# Nanobody design against DivK

Target, the polar-differentiation response regulator DivK: MAMPARILLVEHNPYNLELLSTLLEKEGYLTLGVTTLEAFDQALANAPIIHLALVDIDGFDRGIWLRCEALHARGIPLLVIAPGTSLAGRGESYRYGARGVLIKPLVTREVVTAIASLLEGSA

Starting nanobody, numbered sequentially along the chain: EVQLLESGGGLVQAGDSLRLSCAASGRTESILIIGWFRQAPGKEREFVAAISTYRRRTYYADSVKGRFTISRDNAKNTVYLQMNSLKPEDTAIYYCAANNIFPSDFESLQPLYNYWGQGTQVTVSS

Every structure and binding outcome described here was predicted by computer rather than measured.

## The central face around target Glu18 and Gly33

The first mutant changed binder Leu32 to Ile and Asn100 to Gly. The leucine had rested on target Thr35, while the asparagine had grazed target Gly33, Ala39 and Gln42. By the model, this mutant was much less likely to bind than the starting design, which remained the baseline. Both new residues made only glancing contacts. Lost packing or a looser, glycine-containing CDR3 may have outweighed a new salt bridge from binder Arg57 to target Glu25.

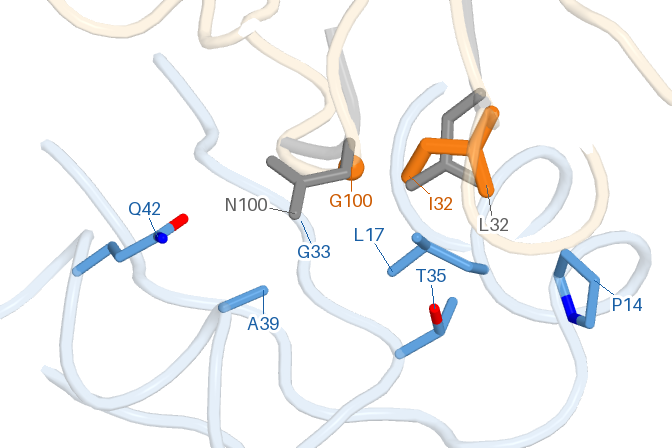
Leu32 to Ile and Asn100 to Gly near target Gly33, Thr35 and Ala39, with old side chains gray, new ones orange and target residues blue. In every panel, a dashed line is a polar contact in that particular model; the text goes by what most predictions agree on, which may be fewer bonds.

Next came Ser52 to His, Arg55 to Ser, Phe102 to Arg and Pro103 to Tyr. Binder Ser52 and Arg55 had hydrogen-bonded to target Glu18, the phenylalanine had lain against target Glu18, Ser21 and Gly33, and the proline had brushed target Thr31 and Leu32. The set was expected to help, and it became the baseline.

Arg102 kept the phenylalanine's packing and its backbone hydrogen bond to target Gly33, adding salt bridges to target Glu18 and Glu25 and a hydrogen bond to Thr31. His52 and Ser55 still bonded to target Glu18, although binder Tyr54 stopped doing so. Tyr103 settled on target Leu32, and binder Arg57 paired with target Glu25. Placing a positive charge between two carboxylates probably contributed, though this mutant isolated no replacement.

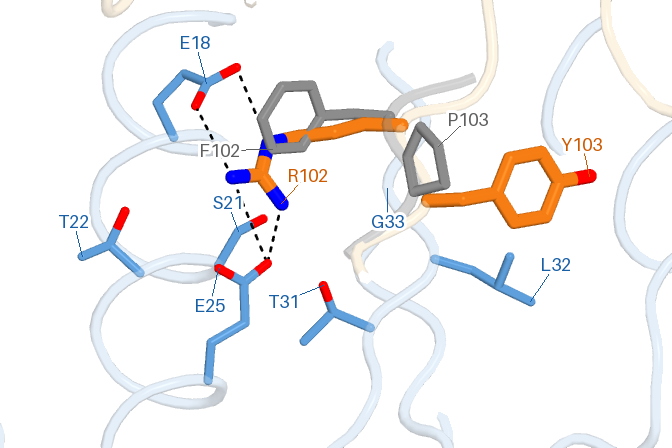
Phe102 to Arg and Pro103 to Tyr, with target Glu18, Glu25, Thr31 and Leu32.

## CDR3 and the edge around target Arg6 and Pro48

Asn100 to Asp, Asp105 to Thr, Leu109 to Ile and Leu112 to Gly were tried together. In that order, the old residues had hydrogen-bonded to target Gln42, formed a salt bridge with Arg6, leaned on Pro48 and skimmed Asn46 and Pro48. The model made binding much less likely. The nanobody adopted a different pose, in which Thr105 met target Leu32 and the other three had no stable partner. Removing several peripheral anchors at once may have been responsible.

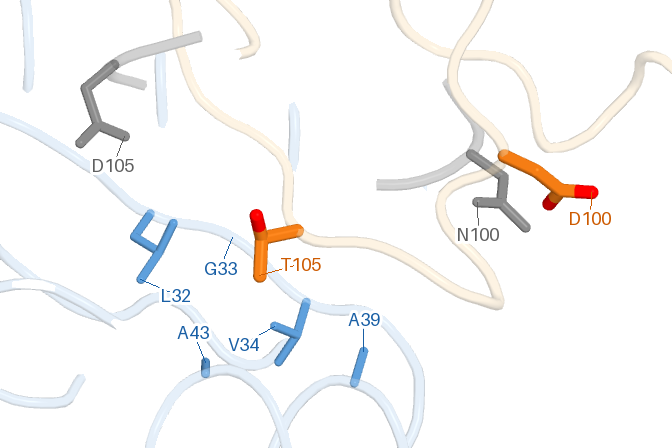
Asp105 to Thr and Asn100 to Asp near target Leu32, Val34 and Ala39, with the old binder overlaid on the new pose.

Phe106 to Leu altered a binder residue with no lasting target contact. The predicted likelihood of binding was about the same, so the baseline stood. The leucine also stayed clear of the target, and binder Leu109 came off target Pro48, which suggested that this contact mattered little.

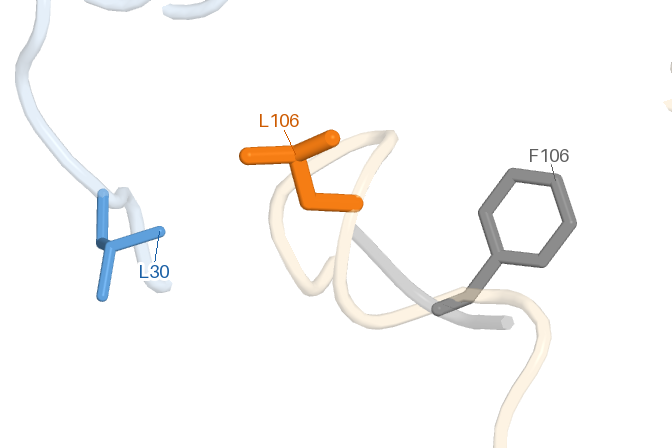
Phe106 to Leu near target Leu30, with the old binder overlaid on the new pose.

## The acidic helix, the strand and the patch at target Val34

Another mutant combined Tyr54 to Trp, Arg102 to Ile, Tyr103 to Arg and Leu109 to Thr. Tyr54 had covered target Pro14 and Tyr15, Arg102 had bridged the two target glutamates, and the other two had touched target Leu32 and Pro48. The combination was expected to hurt badly. No reliable pose emerged, so losing the arginine's salt bridges was only one plausible cause.

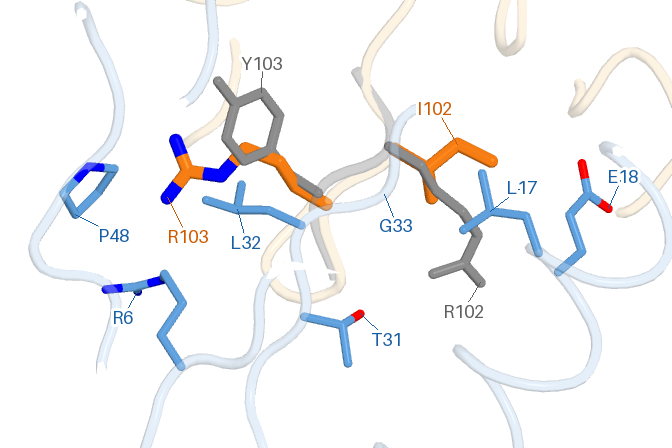
Arg102 to Ile and Tyr103 to Arg, with target Arg6, Glu18, Thr31 and Leu32.

Ile101 to Thr was paired with Ser104 to Phe. The isoleucine had nestled against target Val34, Gln42 and Ala43, and the serine had made two hydrogen bonds to the backbone of target Thr31. This mutant was far less likely to bind, by the model, and could not be placed with confidence. Threonine may have been too polar for its patch, or phenylalanine too bulky beside the strand.

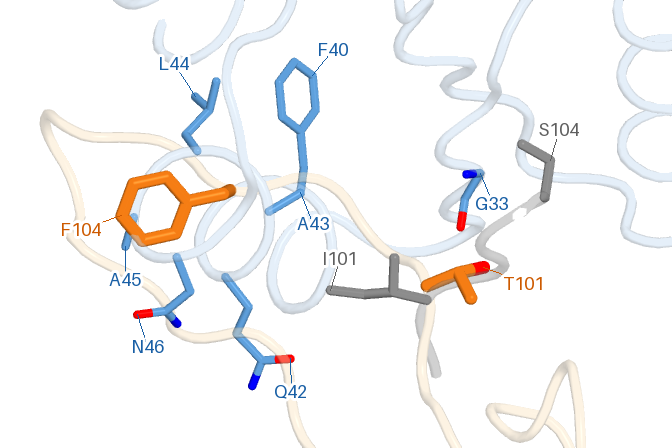
Ser104 to Phe and Ile101 to Thr, overlaid on the earlier pose, with target Gly33, Gln42 and Ala43.

The following mutant carried Tyr54 to Phe, Ile101 to Phe, Arg102 to Ile and Asn114 to His. The old residues had respectively contacted target Pro14 and Tyr15, the Val34 patch, both glutamates and, faintly, Gln42. Predicted binding became much less likely. Phe54 kept its packing and Phe101 reached additional target residues, but Ile102 made no salt bridges and binder Asn100 lost its bond to target Gln42. Extra nonpolar contact apparently could not replace the polar links.

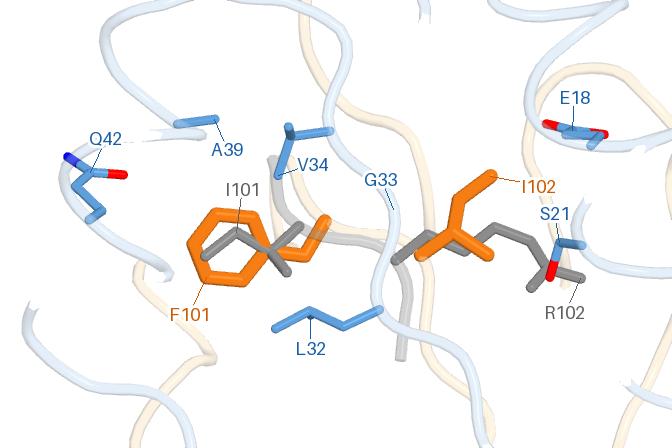
Arg102 to Ile and Ile101 to Phe, with target Glu18, Leu32, Val34 and Gln42.

Arg102 to Glu, made alone, reversed the charge of the side chain that had joined target Glu18 and Glu25. It was expected to hurt severely. The model found no convincing pose, probably because a carboxylate would be repelled by the target's acidic pair.

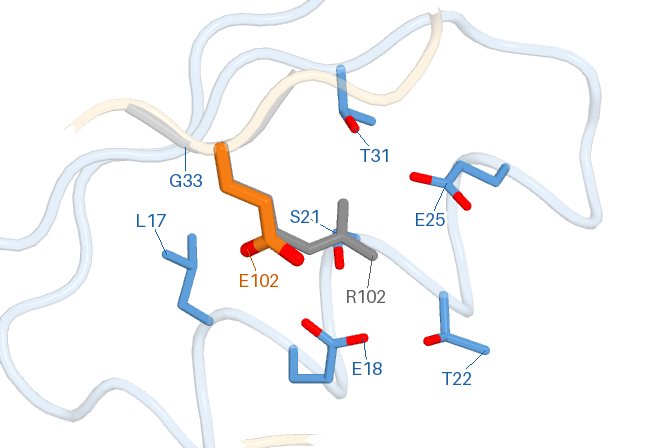
Arg102 to Glu, with target Glu18, Ser21 and Glu25.

His52 to Asn and Tyr54 to Met were then combined with Ser104 to Tyr and Asp105 to Glu. The CDR2 pair had engaged target Glu18, Pro14 and Tyr15, while the CDR3 pair had held target Thr31 and Arg6. The model judged the result much less likely to bind. The pose shifted, and although Asn52 and Met54 preserved their contacts, Tyr104 merely grazed target Glu25 and Glu105 had no steady partner. The lost strand bonds and salt bridge seemed the likeliest cause.

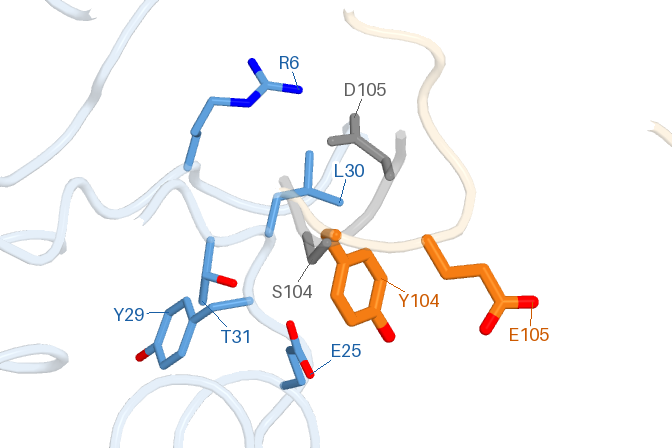
Ser104 to Tyr and Asp105 to Glu, with target Arg6, Glu25 and Thr31.

Arg102 to Phe with Leu109 to Thr replaced the binder's bridge between the target glutamates and its contact with target Pro48. This pair was expected to hurt. Phe102 retained only the backbone bond to target Gly33, and Thr109 lost touch with the target. The missing charge was the probable cost.

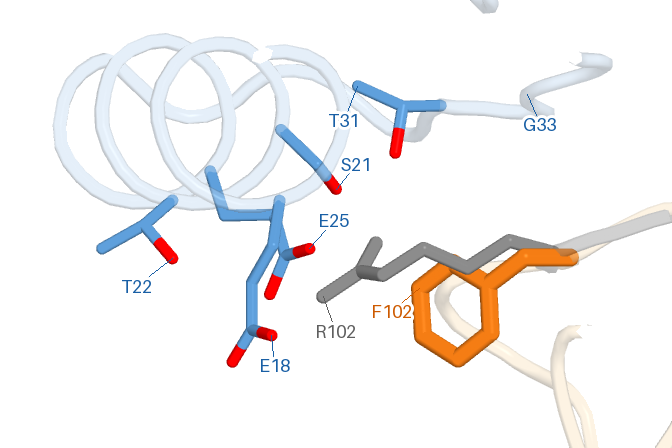
Arg102 to Phe, with target Glu18, Glu25 and Gly33.

Ile101 to Arg changed only the residue lying on target Val34, Gln42 and Ala43. By the model, binding was far less likely, and no dependable pose was found. That largely nonpolar patch presumably could not accommodate a long, charged side chain.

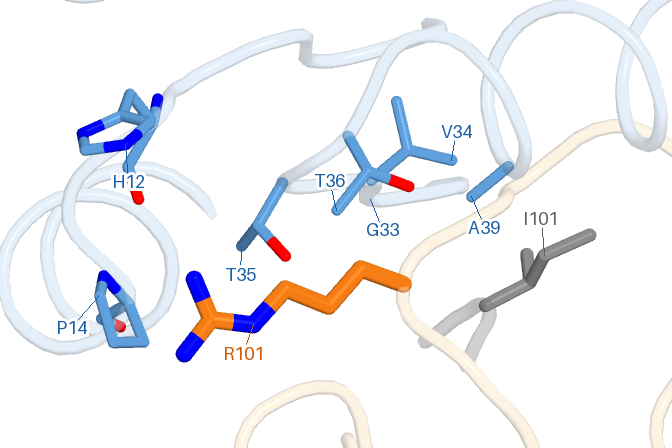
Ile101 to Arg, overlaid on the earlier pose, with target Val34, Thr35 and Ala39.

Arg102 to Lys kept a positive charge where the arginine had met target Glu18, Glu25 and Thr31. The mutant was less likely to bind in the model. Lysine formed both salt bridges and a hydrogen bond to target Ser21, but lacked the arginine's packing and its bond to target Thr31. Binder Ser55 also lost its bond to target Glu18. Beyond charge, the broad, flat guanidinium group therefore seemed to matter.

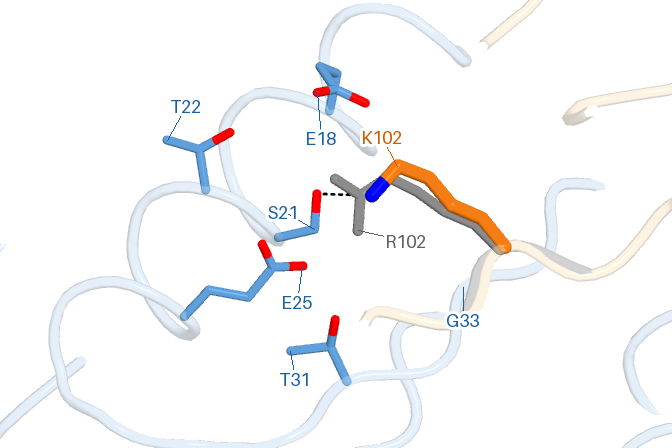
Arg102 to Lys, with target Glu18, Ser21, Glu25 and Thr31.

Tyr54 to Val, Arg57 to Lys, Arg102 to Tyr and Asp105 to Glu followed. The tyrosine had rested on target Pro14 and Tyr15, both arginines had paired with target Glu25, and the aspartate had paired with target Arg6. Together they were expected to hurt greatly. Val54 still packed and Tyr102 hydrogen-bonded to target Glu25, but the salt bridges at binder positions 57, 102 and 105 all vanished. Even the charge-preserving replacements lost theirs, suggesting that reach and shape mattered.

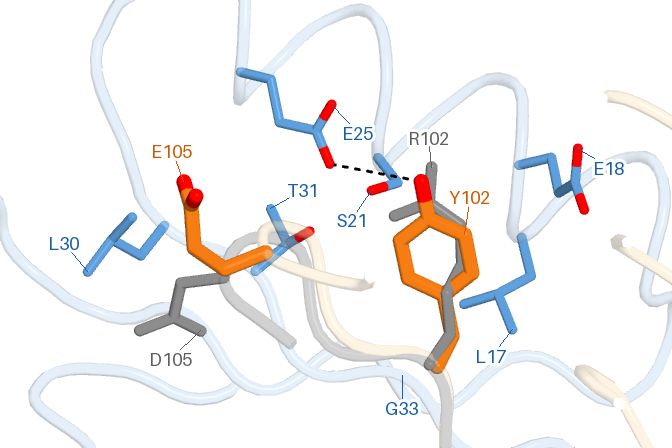
Arg102 to Tyr and Asp105 to Glu, with target Glu18, Glu25 and Leu30.

## CDR3 around target Glu25, Gln42 and Asn46

Asn100 to Thr came with Ser104 to Asn. The old asparagine had bonded to target Gln42, and the serine had bonded to target Thr31 while touching Glu25 and Leu30. The model rated this mutant more likely to bind, and both replacements entered the baseline. Thr100 kept the bond to target Gln42, while Asn104 traded the strand bonds for one to target Glu25, and binder Tyr103 left target Leu32. The contacts did not clearly explain the gain or show which replacement supplied it.

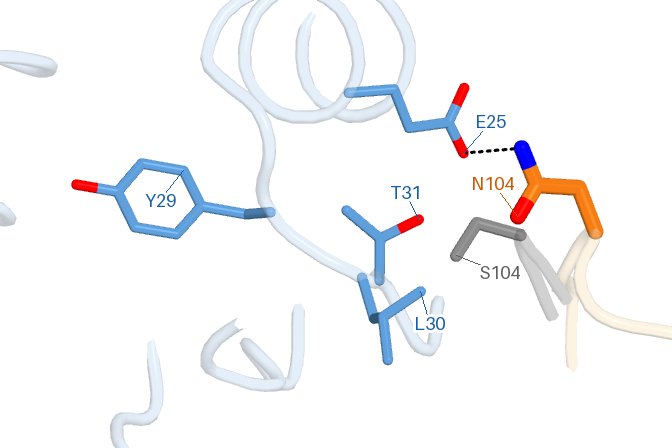
Ser104 to Asn, with target Glu25, Leu30 and Thr31.

Leu112 to Ala shortened a binder side chain that by then lay against target Asn46. It was expected to help and was carried into the baseline. Ala112 had no persistent target contact, but binder Asn104 gained packing against target Glu25. Less bulk at the rim may have let CDR3 sit better.

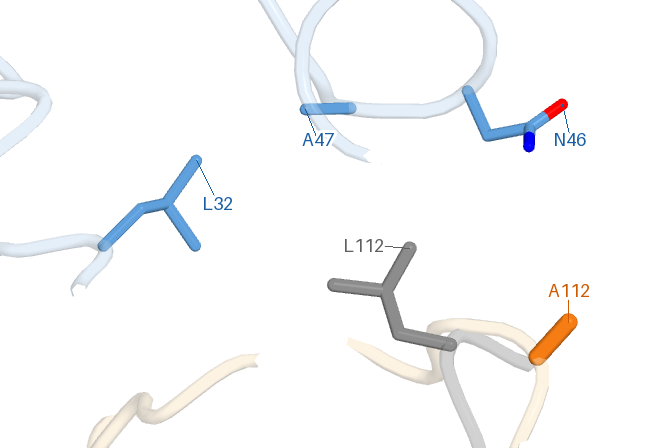
Leu112 to Ala, with target Leu32, Asn46 and Ala47.

Asn104 to Lys put a positive charge where the asparagine had hydrogen-bonded to target Glu25. Binding became much less likely, by the model. Lysine touched the glutamate without forming a salt bridge, binder Asp105 lost target Arg6 and Leu30, and binder Ser55 lost its bond to target Glu18. The longer side chain probably disturbed its neighbours.

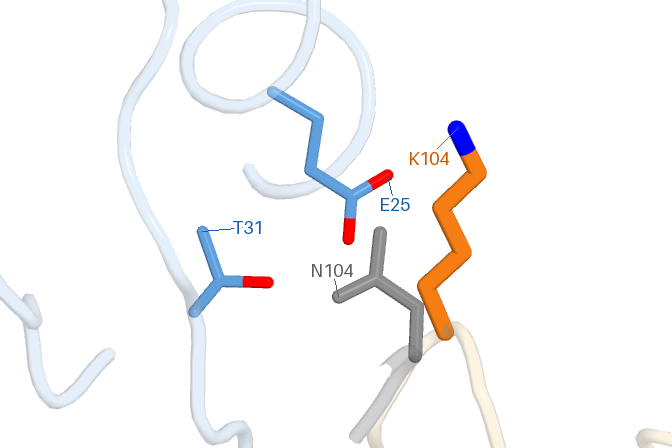
Asn104 to Lys, with target Glu25 and Thr31.

A further mutant joined Ser30 to Glu, Ser55 to Arg, Arg102 to Tyr and Asn104 to Ser. Ser30 had skimmed target Thr35 and Thr36, while the other three had engaged target Glu18, Glu25 or both. These replacements were expected to hurt substantially. Arg55 formed a salt bridge with target Glu18 and Ser104 regained the strand bonds, but Tyr102 lacked the arginine's salt bridges and Glu30 sat close to target Glu38. That loss and the like-charge repulsion may both have counted.

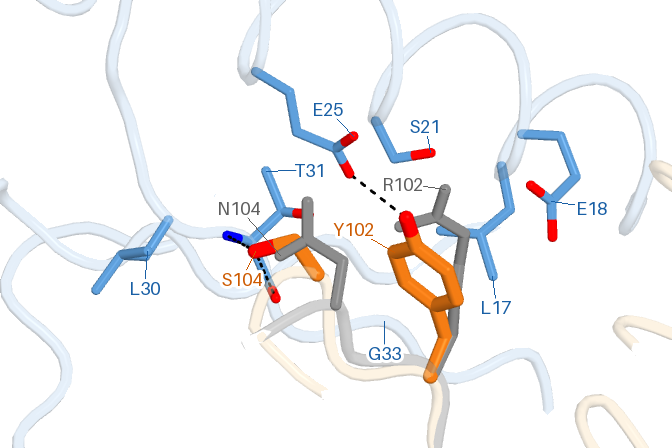
Arg102 to Tyr and Asn104 to Ser, with target Glu18, Glu25 and Thr31.

Arg102 to Tyr was also made alone, at a residue that had lain along target Leu17, Glu18, Ser21 and Gly33 while bridging the glutamates. The model found it less likely to bind. Tyrosine preserved the packing and backbone bond and added a hydrogen bond to target Ser21, but these apparently did not make up for the salt bridges.

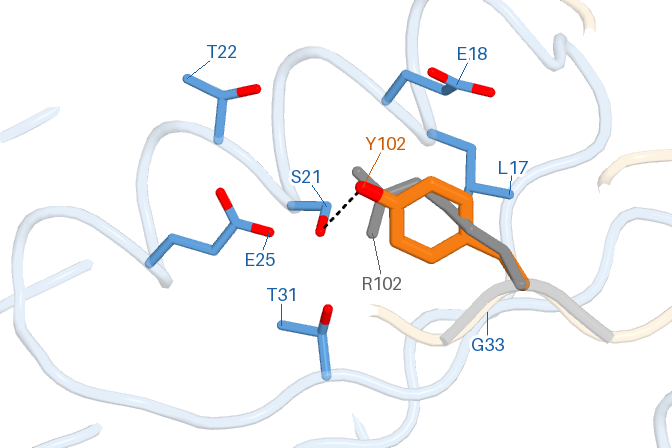
Arg102 to Tyr, with target Leu17, Glu18, Ser21 and Glu25.

## The interface as a whole

The best design carried Ser52 to His, Arg55 to Ser, Asn100 to Thr, Phe102 to Arg, Pro103 to Tyr, Ser104 to Asn and Leu112 to Ala. By the model, it was far more likely to bind than the starting nanobody, and its interface was confidently predicted.

Final sequence: EVQLLESGGGLVQAGDSLRLSCAASGRTESILIIGWFRQAPGKEREFVAAIHTYSRRTYYADSVKGRFTISRDNAKNTVYLQMNSLKPEDTAIYYCAANTIRYNDFESLQPAYNYWGQGTQVTVSS

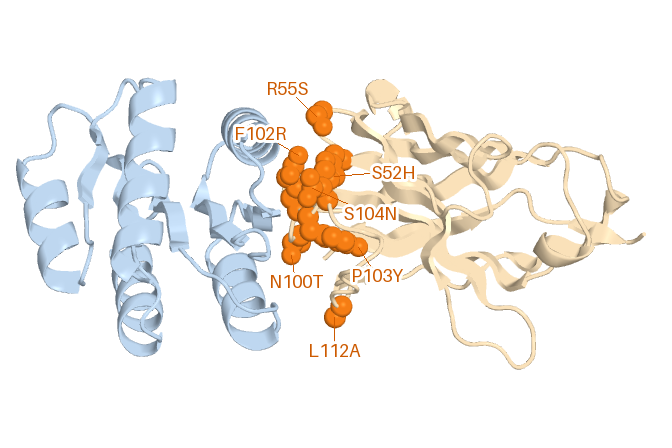
The final complex, with the target pale blue, the binder pale orange and side chains that differ from the start as orange spheres.

The predictions most clearly favored arginine at binder position 102, where it paired with target Glu18 and Glu25 and bonded to the strand at Thr31 and Gly33. Beside it they favored nonpolar Ile101 on the target's Val34 patch, compact hydrogen-bonding residues at 100 and 104 facing target Gln42 and Glu25, Asp105 opposite target Arg6, and alanine over leucine at 112. In CDR2, the preferred design had Tyr54 on target Pro14 and Tyr15, Ser55 at target Glu18 and Arg57 at target Glu25. Those three binder positions, like 100 and 105, were never varied alone, so their preferences were less certain.

The predictions argued against Glu, Tyr or even Lys at binder position 102, Arg at 101 and Lys at 104. More tentatively, from combined replacements, they disfavored aromatic residues at 104, changes to Asp105, and an acidic residue at 30 beside target Glu38.